# Mutating a nanobody against a DUF4828 protein

The target is the DUF4828 domain-containing protein from Ligilactobacillus faecis.

Target sequence: MKQNGWLNNLSQTLFSHVIKLKKQKAIQVALPSIYIGTWRFTDELSKRKHSLEITPDLHILIDHRELAGQVQILTEKELVFLDGYGYQLRVDAVDGQPISVYDEADNRVYELEHT

Starting nanobody, numbered sequentially along the chain: QVQLQESGGGLVAAGGSLRLSCAASGNLSSLQQVGWYRQAPGKERELVASILSEGIPSYADSVKGRFTISRDNAKNTVYLAMASLKPEDTAVYYCAARPFTDVIRLQPPPEDMDYWGQGTQVTVSS

The two are predicted to dock like this:
Amino acid sequence: MKQNGWLNNLSQTLFSHVIKLKKQKAIQVALPSIYIGTWRFTDELSKRKHSLEITPDLHILIDHRELAGQVQILTEKELVFLDGYGYQLRVDAVDGQPISVYDEADNRVYELEHT
Amino acid sequence: QVQLQESGGGLVAAGGSLRLSCAASGNLSSLQQVGWYRQAPGKERELVASILSEGIPSYADSVKGRFTISRDNAKNTVYLAMASLKPEDTAVYYCAARPFTDVIRLQPPPEDMDYWGQGTQVTVSS
Repeated sequence: MKQNGWLNNLSQTLFSHVIKLKKQKAIQVALPSIYIGTWRFTDELSKRKHSLEITPDLHILIDHRELAGQVQILTEKELVFLDGYGYQLRVDAVDGQPISVYDEADNRVYELEHT
Repeated sequence: QVQLQESGGGLVAAGGSLRLSCAASGNLSSLQQVGWYRQAPGKERELVASILSEGIPSYADSVKGRFTISRDNAKNTVYLAMASLKPEDTAVYYCAARPFTDVIRLQPPPEDMDYWGQGTQVTVSS
């Protein structure tokens, strides 16, 4: 979305541009930081608890072991990681908070809890 | 508008080193991502390395461990330090950048980039 259509109301147009610039800057500050941190999740089949850590350099650790692979995509709604075997790990976020992780390798979604 | 100017290319023997510079005419901190791309004769332009405004780098597999991308906001410049150069690294190297958007690809294809320099030739002799 490069340019909005121009309207007759100049003050509304100027206000809209200020809001867009503020949102753009806020997105800059929020990414990648909303995905950096530590979470826990539970495998509901086994009832085992696991940890997810995403470092400031965007390395991903599960149960304190670094996954081979790299982050491909970051948006305010998702982080997509591609592992060394070609499977995706996708962290989904709502309102700037990671809420779930999808593991393509086992085709399961896990709910994330803050630590 | 942002203008990008590459420098530092040249002829170098295999195993040698070069450092490319990309000077920006605008405020470098207003750009979400800067990348180095290369195009060898008869090939498509490909990503070499990129760096986010936060300083997080990403590298193509073919250059990992040999090339280092860095940025210096005070000098409004992004660098590509190239070591252990091979004849296969011979190409025109381009600096490219994009403004902030809500989608970050750590290895963006050339089509994602808005601003381009004119390129600098790197030739690695065997």

No experiment stands behind the structures or binding outcomes here; all are predictions.

## Variant 1: I to D at position 56, F to W at position 100

Should the binder carry I to D at position 56 and F to W at position 100, its predicted affinity falls sharply. In the starting template, CDR2 residue I56 rests against target L58, and CDR3 residue F100 against target Q28. The variant cannot be placed reliably. A charge beside leucine is a plausible cost, though the bulkier tryptophan may contribute.

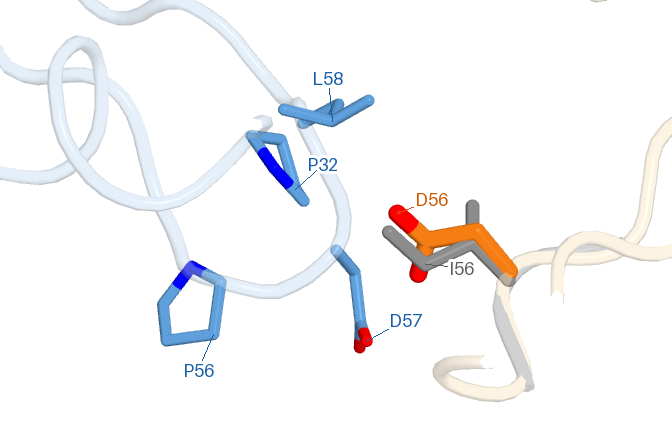
I to D at position 56, overlaid on the template's pose near target P32, D57 and L58, with the old side chain gray, the new one orange and target residues blue. Throughout, dashed lines are the polar contacts of just the one model drawn; the text goes by what most predictions agree on, which may be fewer bonds.

## Variant 2: F to G at position 100, Q to N at position 107

For this binder, F to G at position 100 with Q to N at position 107 is predicted to hinder binding severely. No dependable pose emerges. Glycine removes the ring that meets target Q28, and the shorter asparagine may not reach target Q70, the hydrogen-bond partner of binder Q107.

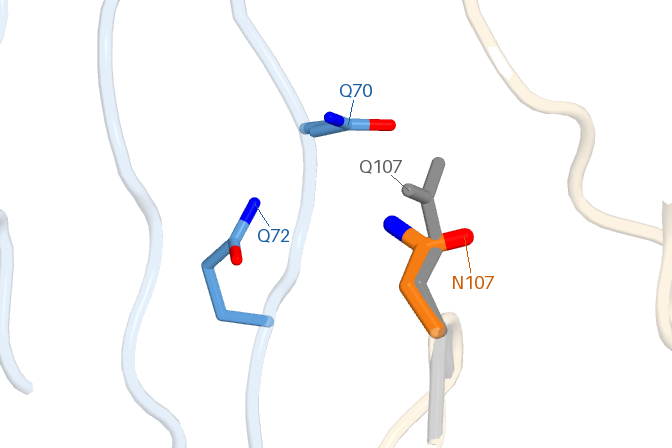
Q to N at position 107, overlaid on the template's pose beside target Q70 and Q72.

## Variant 3: F to L at position 100, V to N at position 103

Introducing F to L at position 100 and V to N at position 103 is expected to lower binding greatly. The original residues lie against target Q28 and T75, respectively; where their replacements sit is uncertain. A polar amide may substitute poorly for valine's compact packing, but neither mutation is tested alone.

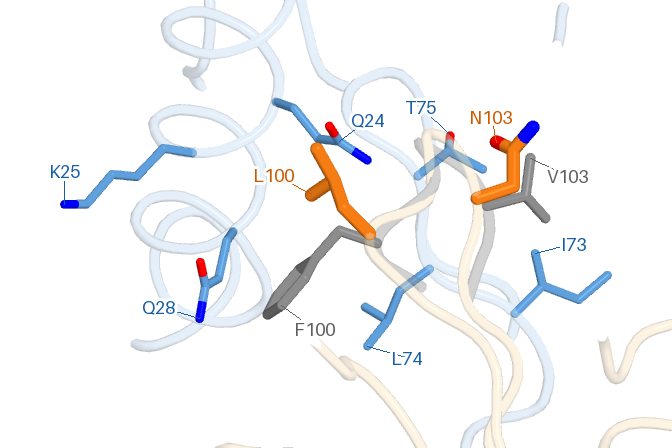
V to N at position 103 and F to L at position 100, superimposed on the template near target Q28 and T75.

## Variant 4: F to N at position 100, D to G at position 102

Against the target, the variant with F to N at position 100 and D to G at position 102 is predicted to perform on par with the template, which stays. Binder N100 makes no stable contact, giving up target Q28. Binder G102, like the aspartate, only grazes target L74, T75 and E76. The phenylalanine ring therefore seems dispensable, at least alongside this glycine.

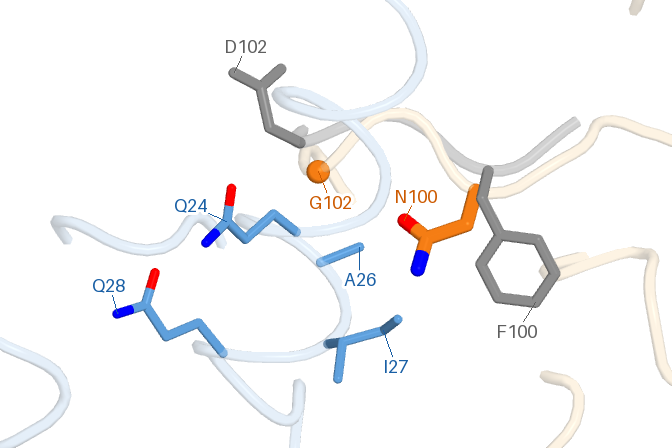
D to G at position 102 and F to N at position 100, with target I27 and Q28.

## Variant 5: Q to I at position 33, R to L at position 105

The short version for Q to I at position 33 with R to L at position 105: likely better binding. Both enter the template. In CDR3, R105 only brushes target Q72 and I73, whereas L105 settles against I73. Binder I56 also gains contact with target P32. Pairing two hydrophobic side chains could explain the gain, although position 33 in CDR1, without lasting target contact before or after, might act indirectly.

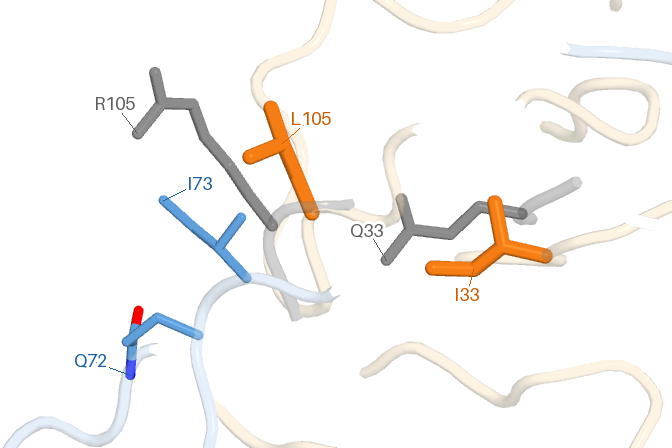
R to L at position 105 and Q to I at position 33, with target Q72 and I73.

## Variant 6: S to L at position 58, L to R at position 106

Should the binder carry S to L at position 58 and L to R at position 106, its modelled affinity drops steeply. Template S58 hydrogen-bonds to target Q70. Template L106 nestles against target V71, Q72 and L74 and shares a backbone hydrogen bond with Q72. The variant has no trustworthy pose, perhaps because leucine lacks serine's hydroxyl and arginine brings charge into a largely nonpolar patch.

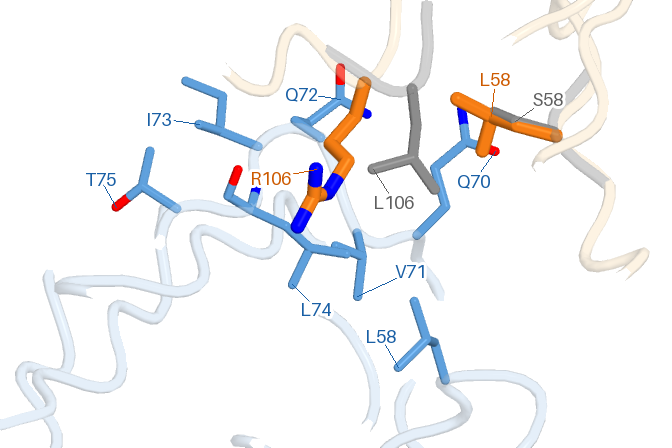
L to R at position 106 and S to L at position 58, overlaid on the template near target Q70, V71 and L74.

## Variant 7: Q to N at position 107

For this binder, Q to N at position 107 alone strongly hinders predicted binding. Binder Q107 merely skims target Q70 and Q72 in this template, yet removing one methylene leaves the placement uncertain. Reach may matter, but such light contacts do not explain so large a loss.

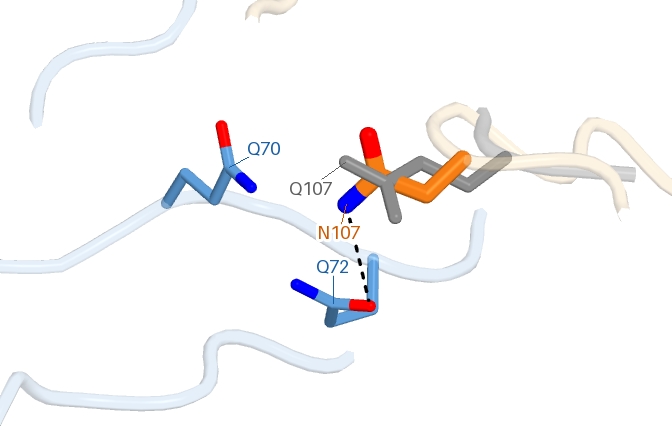
Q to N at position 107, beside target Q70 and Q72.

## Variant 8: V to F at position 103, I to M at position 104

Introducing V to F at position 103 and I to M at position 104 lowers computed binding substantially. Template V103 meets target T75, while I104 lies against target L31 and L74 and hydrogen-bonds to L74, backbone to backbone. No reliable pose remains. Both original residues are beta-branched and favor an extended backbone, so replacing them may disturb that pairing.

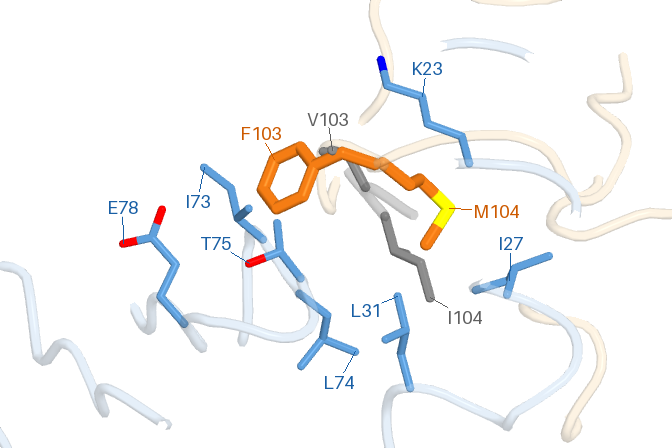
V to F at position 103 and I to M at position 104, superimposed on the template near target L31, L74 and T75.

## Variant 9: I to V at position 56, D to K at position 102

Against the target, the variant with I to V at position 56 and D to K at position 102 is predicted to perform far worse than the template. Binder I56 leans on target P32 and L58, while D102 lightly touches target L31, L74, T75 and E76. The new contacts are unresolved. Valine may underfill its site, and lysine may be repelled by the target's nearby lysine-rich stretch.

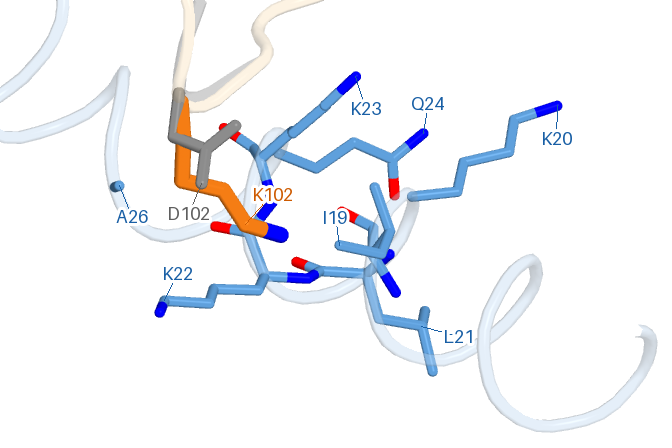
D to K at position 102, overlaid on the template's pose near target K20, K22 and K23.

## Variant 10: L to I at position 105

The short version for L to I at position 105: better predicted binding, and a new template. Binder I105 only brushes target Q72 and I73, giving up leucine's closer fit against I73, but neighboring I104 gains contact with target P32. The benefit may come from beta-branching shaping the loop rather than from direct packing.

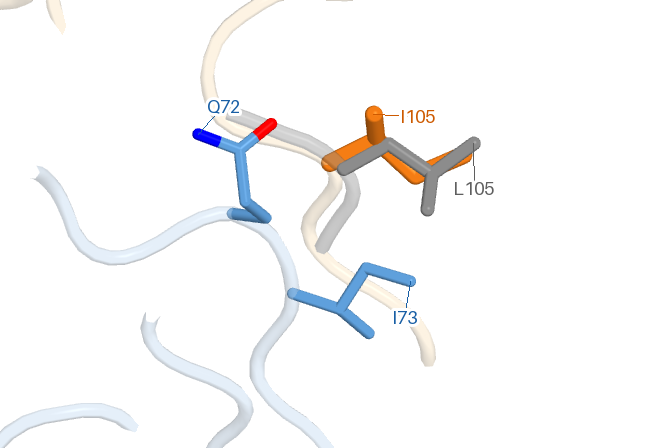
L to I at position 105, beside target Q72 and I73.

## Variant 11: V to F at position 103, I to L at position 104

Should the binder carry V to F at position 103 and I to L at position 104, its expected affinity falls a long way. Template V103 contacts target T75, and I104 now spans target L31, P32 and L74. The variant finds no convincing placement. Phenylalanine, shared with variant 8, may be too bulky, but position 104 changes both times too.

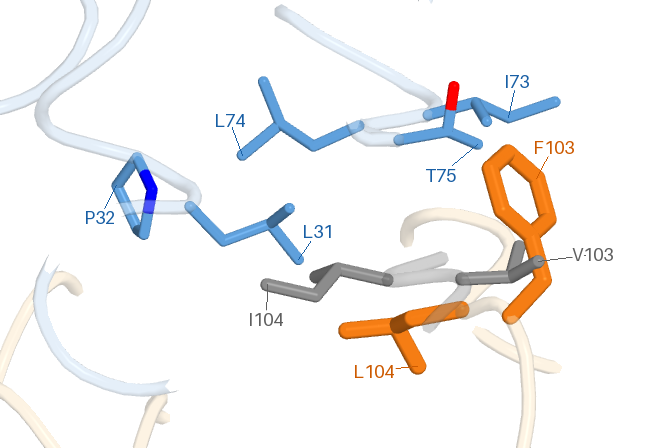
V to F at position 103 and I to L at position 104, overlaid on the template near target L31, P32, L74 and T75.

## Variant 12: I to E at position 56, Y to T at position 59

For this binder, I to E at position 56 with Y to T at position 59 greatly hinders modelled binding. Template I56 sits against target D57 and L58, and Y59 grazes target Q70. The variant's pose is uncertain. As in variant 1, an acid probably suits this aspartate and leucine surface poorly, though losing tyrosine may also count.

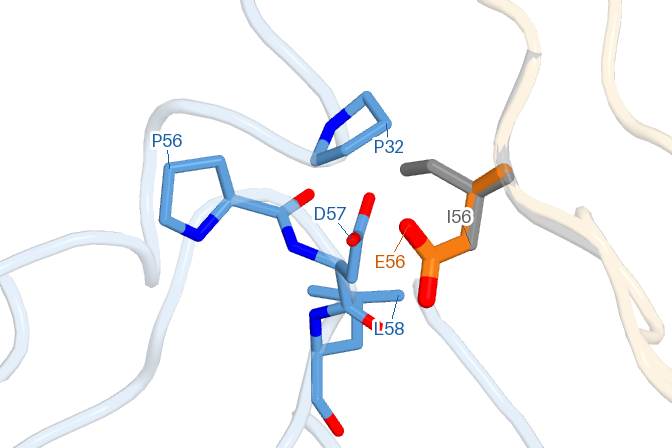
I to E at position 56, superimposed on the template near target P32, D57 and L58.

## Variant 13: S to D at position 58, F to L at position 100

Introducing S to D at position 58 and F to L at position 100 is predicted to lower binding sharply. Binder D58 loses serine's hydrogen bond to target Q70, and binder I104 leaves target P32. Meanwhile, binder L100 keeps target Q28 and adds K25, and binder Q32 gains a hydrogen bond to Q28. These additions apparently fail to offset the losses.

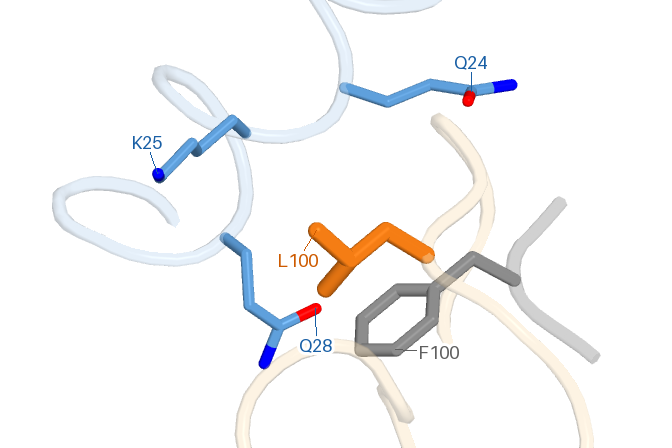
F to L at position 100, with target Q24, K25 and Q28.

## Variant 14: F to N at position 100, I to N at position 105

Against the target, the variant with F to N at position 100 and I to N at position 105 is computed to fare far worse than the template. Binder N100 loses target Q28, although N105 rests against target I73. Binder I104 lets go of target P32, and binder Q107 loses its hydrogen bond to target Q70. Since variant 4 tolerates N100, albeit in another background, suspicion falls on the polar residue at 105.

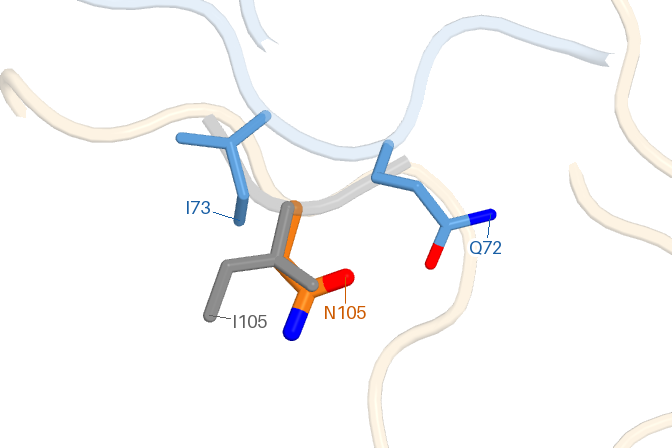
I to N at position 105, beside target Q72 and I73.

## Variant 15: F to G at position 100, I to R at position 105

The short version for F to G at position 100 with I to R at position 105: much weaker predicted binding. Template F100 meets target Q28 and I105 skims target Q72 and I73; the variant cannot be positioned with confidence. Restoring arginine plausibly undoes the earlier gains, and glycine may loosen the loop.

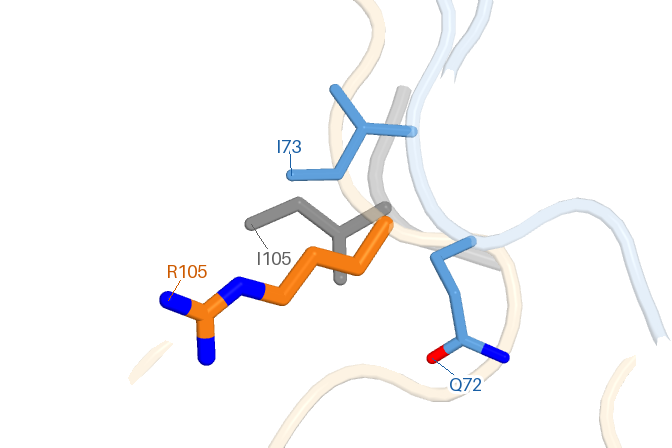
I to R at position 105, overlaid on the template's pose beside target Q72 and I73.

## Variant 16: P to G at position 99, E to S at position 111

Should the binder carry P to G at position 99 and E to S at position 111, its predicted affinity rises, and both mutations are kept. Neither CDR3 position holds a target contact before or after. Binder L106 gains target I73, while binder I104 loses target P32 and binder Q107 loses its hydrogen bond to target Q70. These contacts do not explain the improvement; altered loop flexibility or charge might.

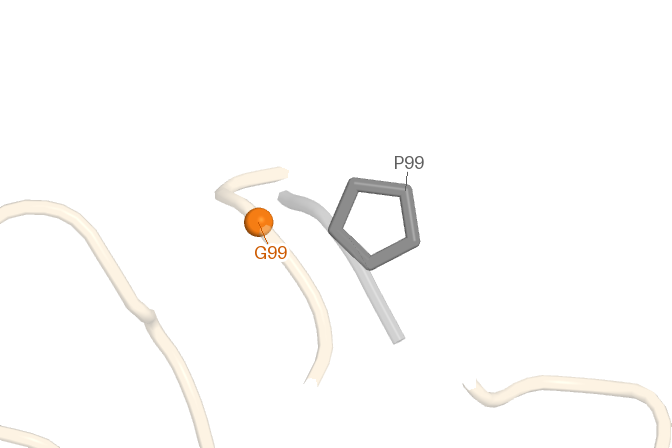
P to G at position 99, with no target residue close enough to draw.

## What this target wants from a binder

Variant 16 is the best design overall. It carries Q to I at position 33, P to G at position 99, R to I at position 105 and E to S at position 111. Its predicted binding is far better than the starting nanobody's, with moderate confidence in the modelled interface.

Final sequence: QVQLQESGGGLVAAGGSLRLSCAASGNLSSLQIVGWYRQAPGKERELVASILSEGIPSYADSVKGRFTISRDNAKNTVYLAMASLKPEDTAVYYCAARGFTDVIILQPPPSDMDYWGQGTQVTVSS

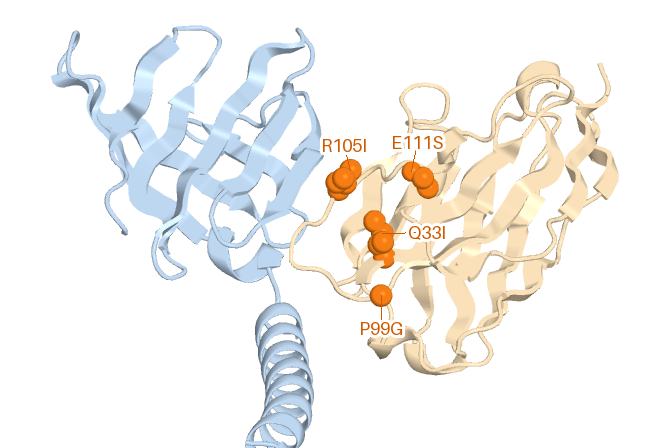
The final complex, with the target pale blue, the binder pale orange and side chains that differ from the start as orange spheres.

The predictions favor a CDR3 that runs along the target strand from Q70 to T75. Binder I104 and L106 make backbone hydrogen bonds to target L74 and Q72, respectively, and together cover target L31, V71, I73 and L74. Aliphatic side chains appear to suit binder positions 103 to 106, with valine at 103 and isoleucine preferred over leucine at 105. At 107, glutamine is favored over asparagine. Binder F100 and D102 meet target Q28 and I27 on a helix, but can be replaced together without evident predicted cost.

In CDR2, the predictions favor hydrophobic I56 against target P32, D57 and L58, and a small hydrogen-bonding S58 facing target Q70. Binder E54 adds packing against P32, and binder Y59 a backbone hydrogen bond to Q70.

They argue against acids at binder position 56, leucine or aspartate at 58, phenylalanine or asparagine at 103, polar residues at 105 and arginine at 106, though these cautions all rest on paired mutations.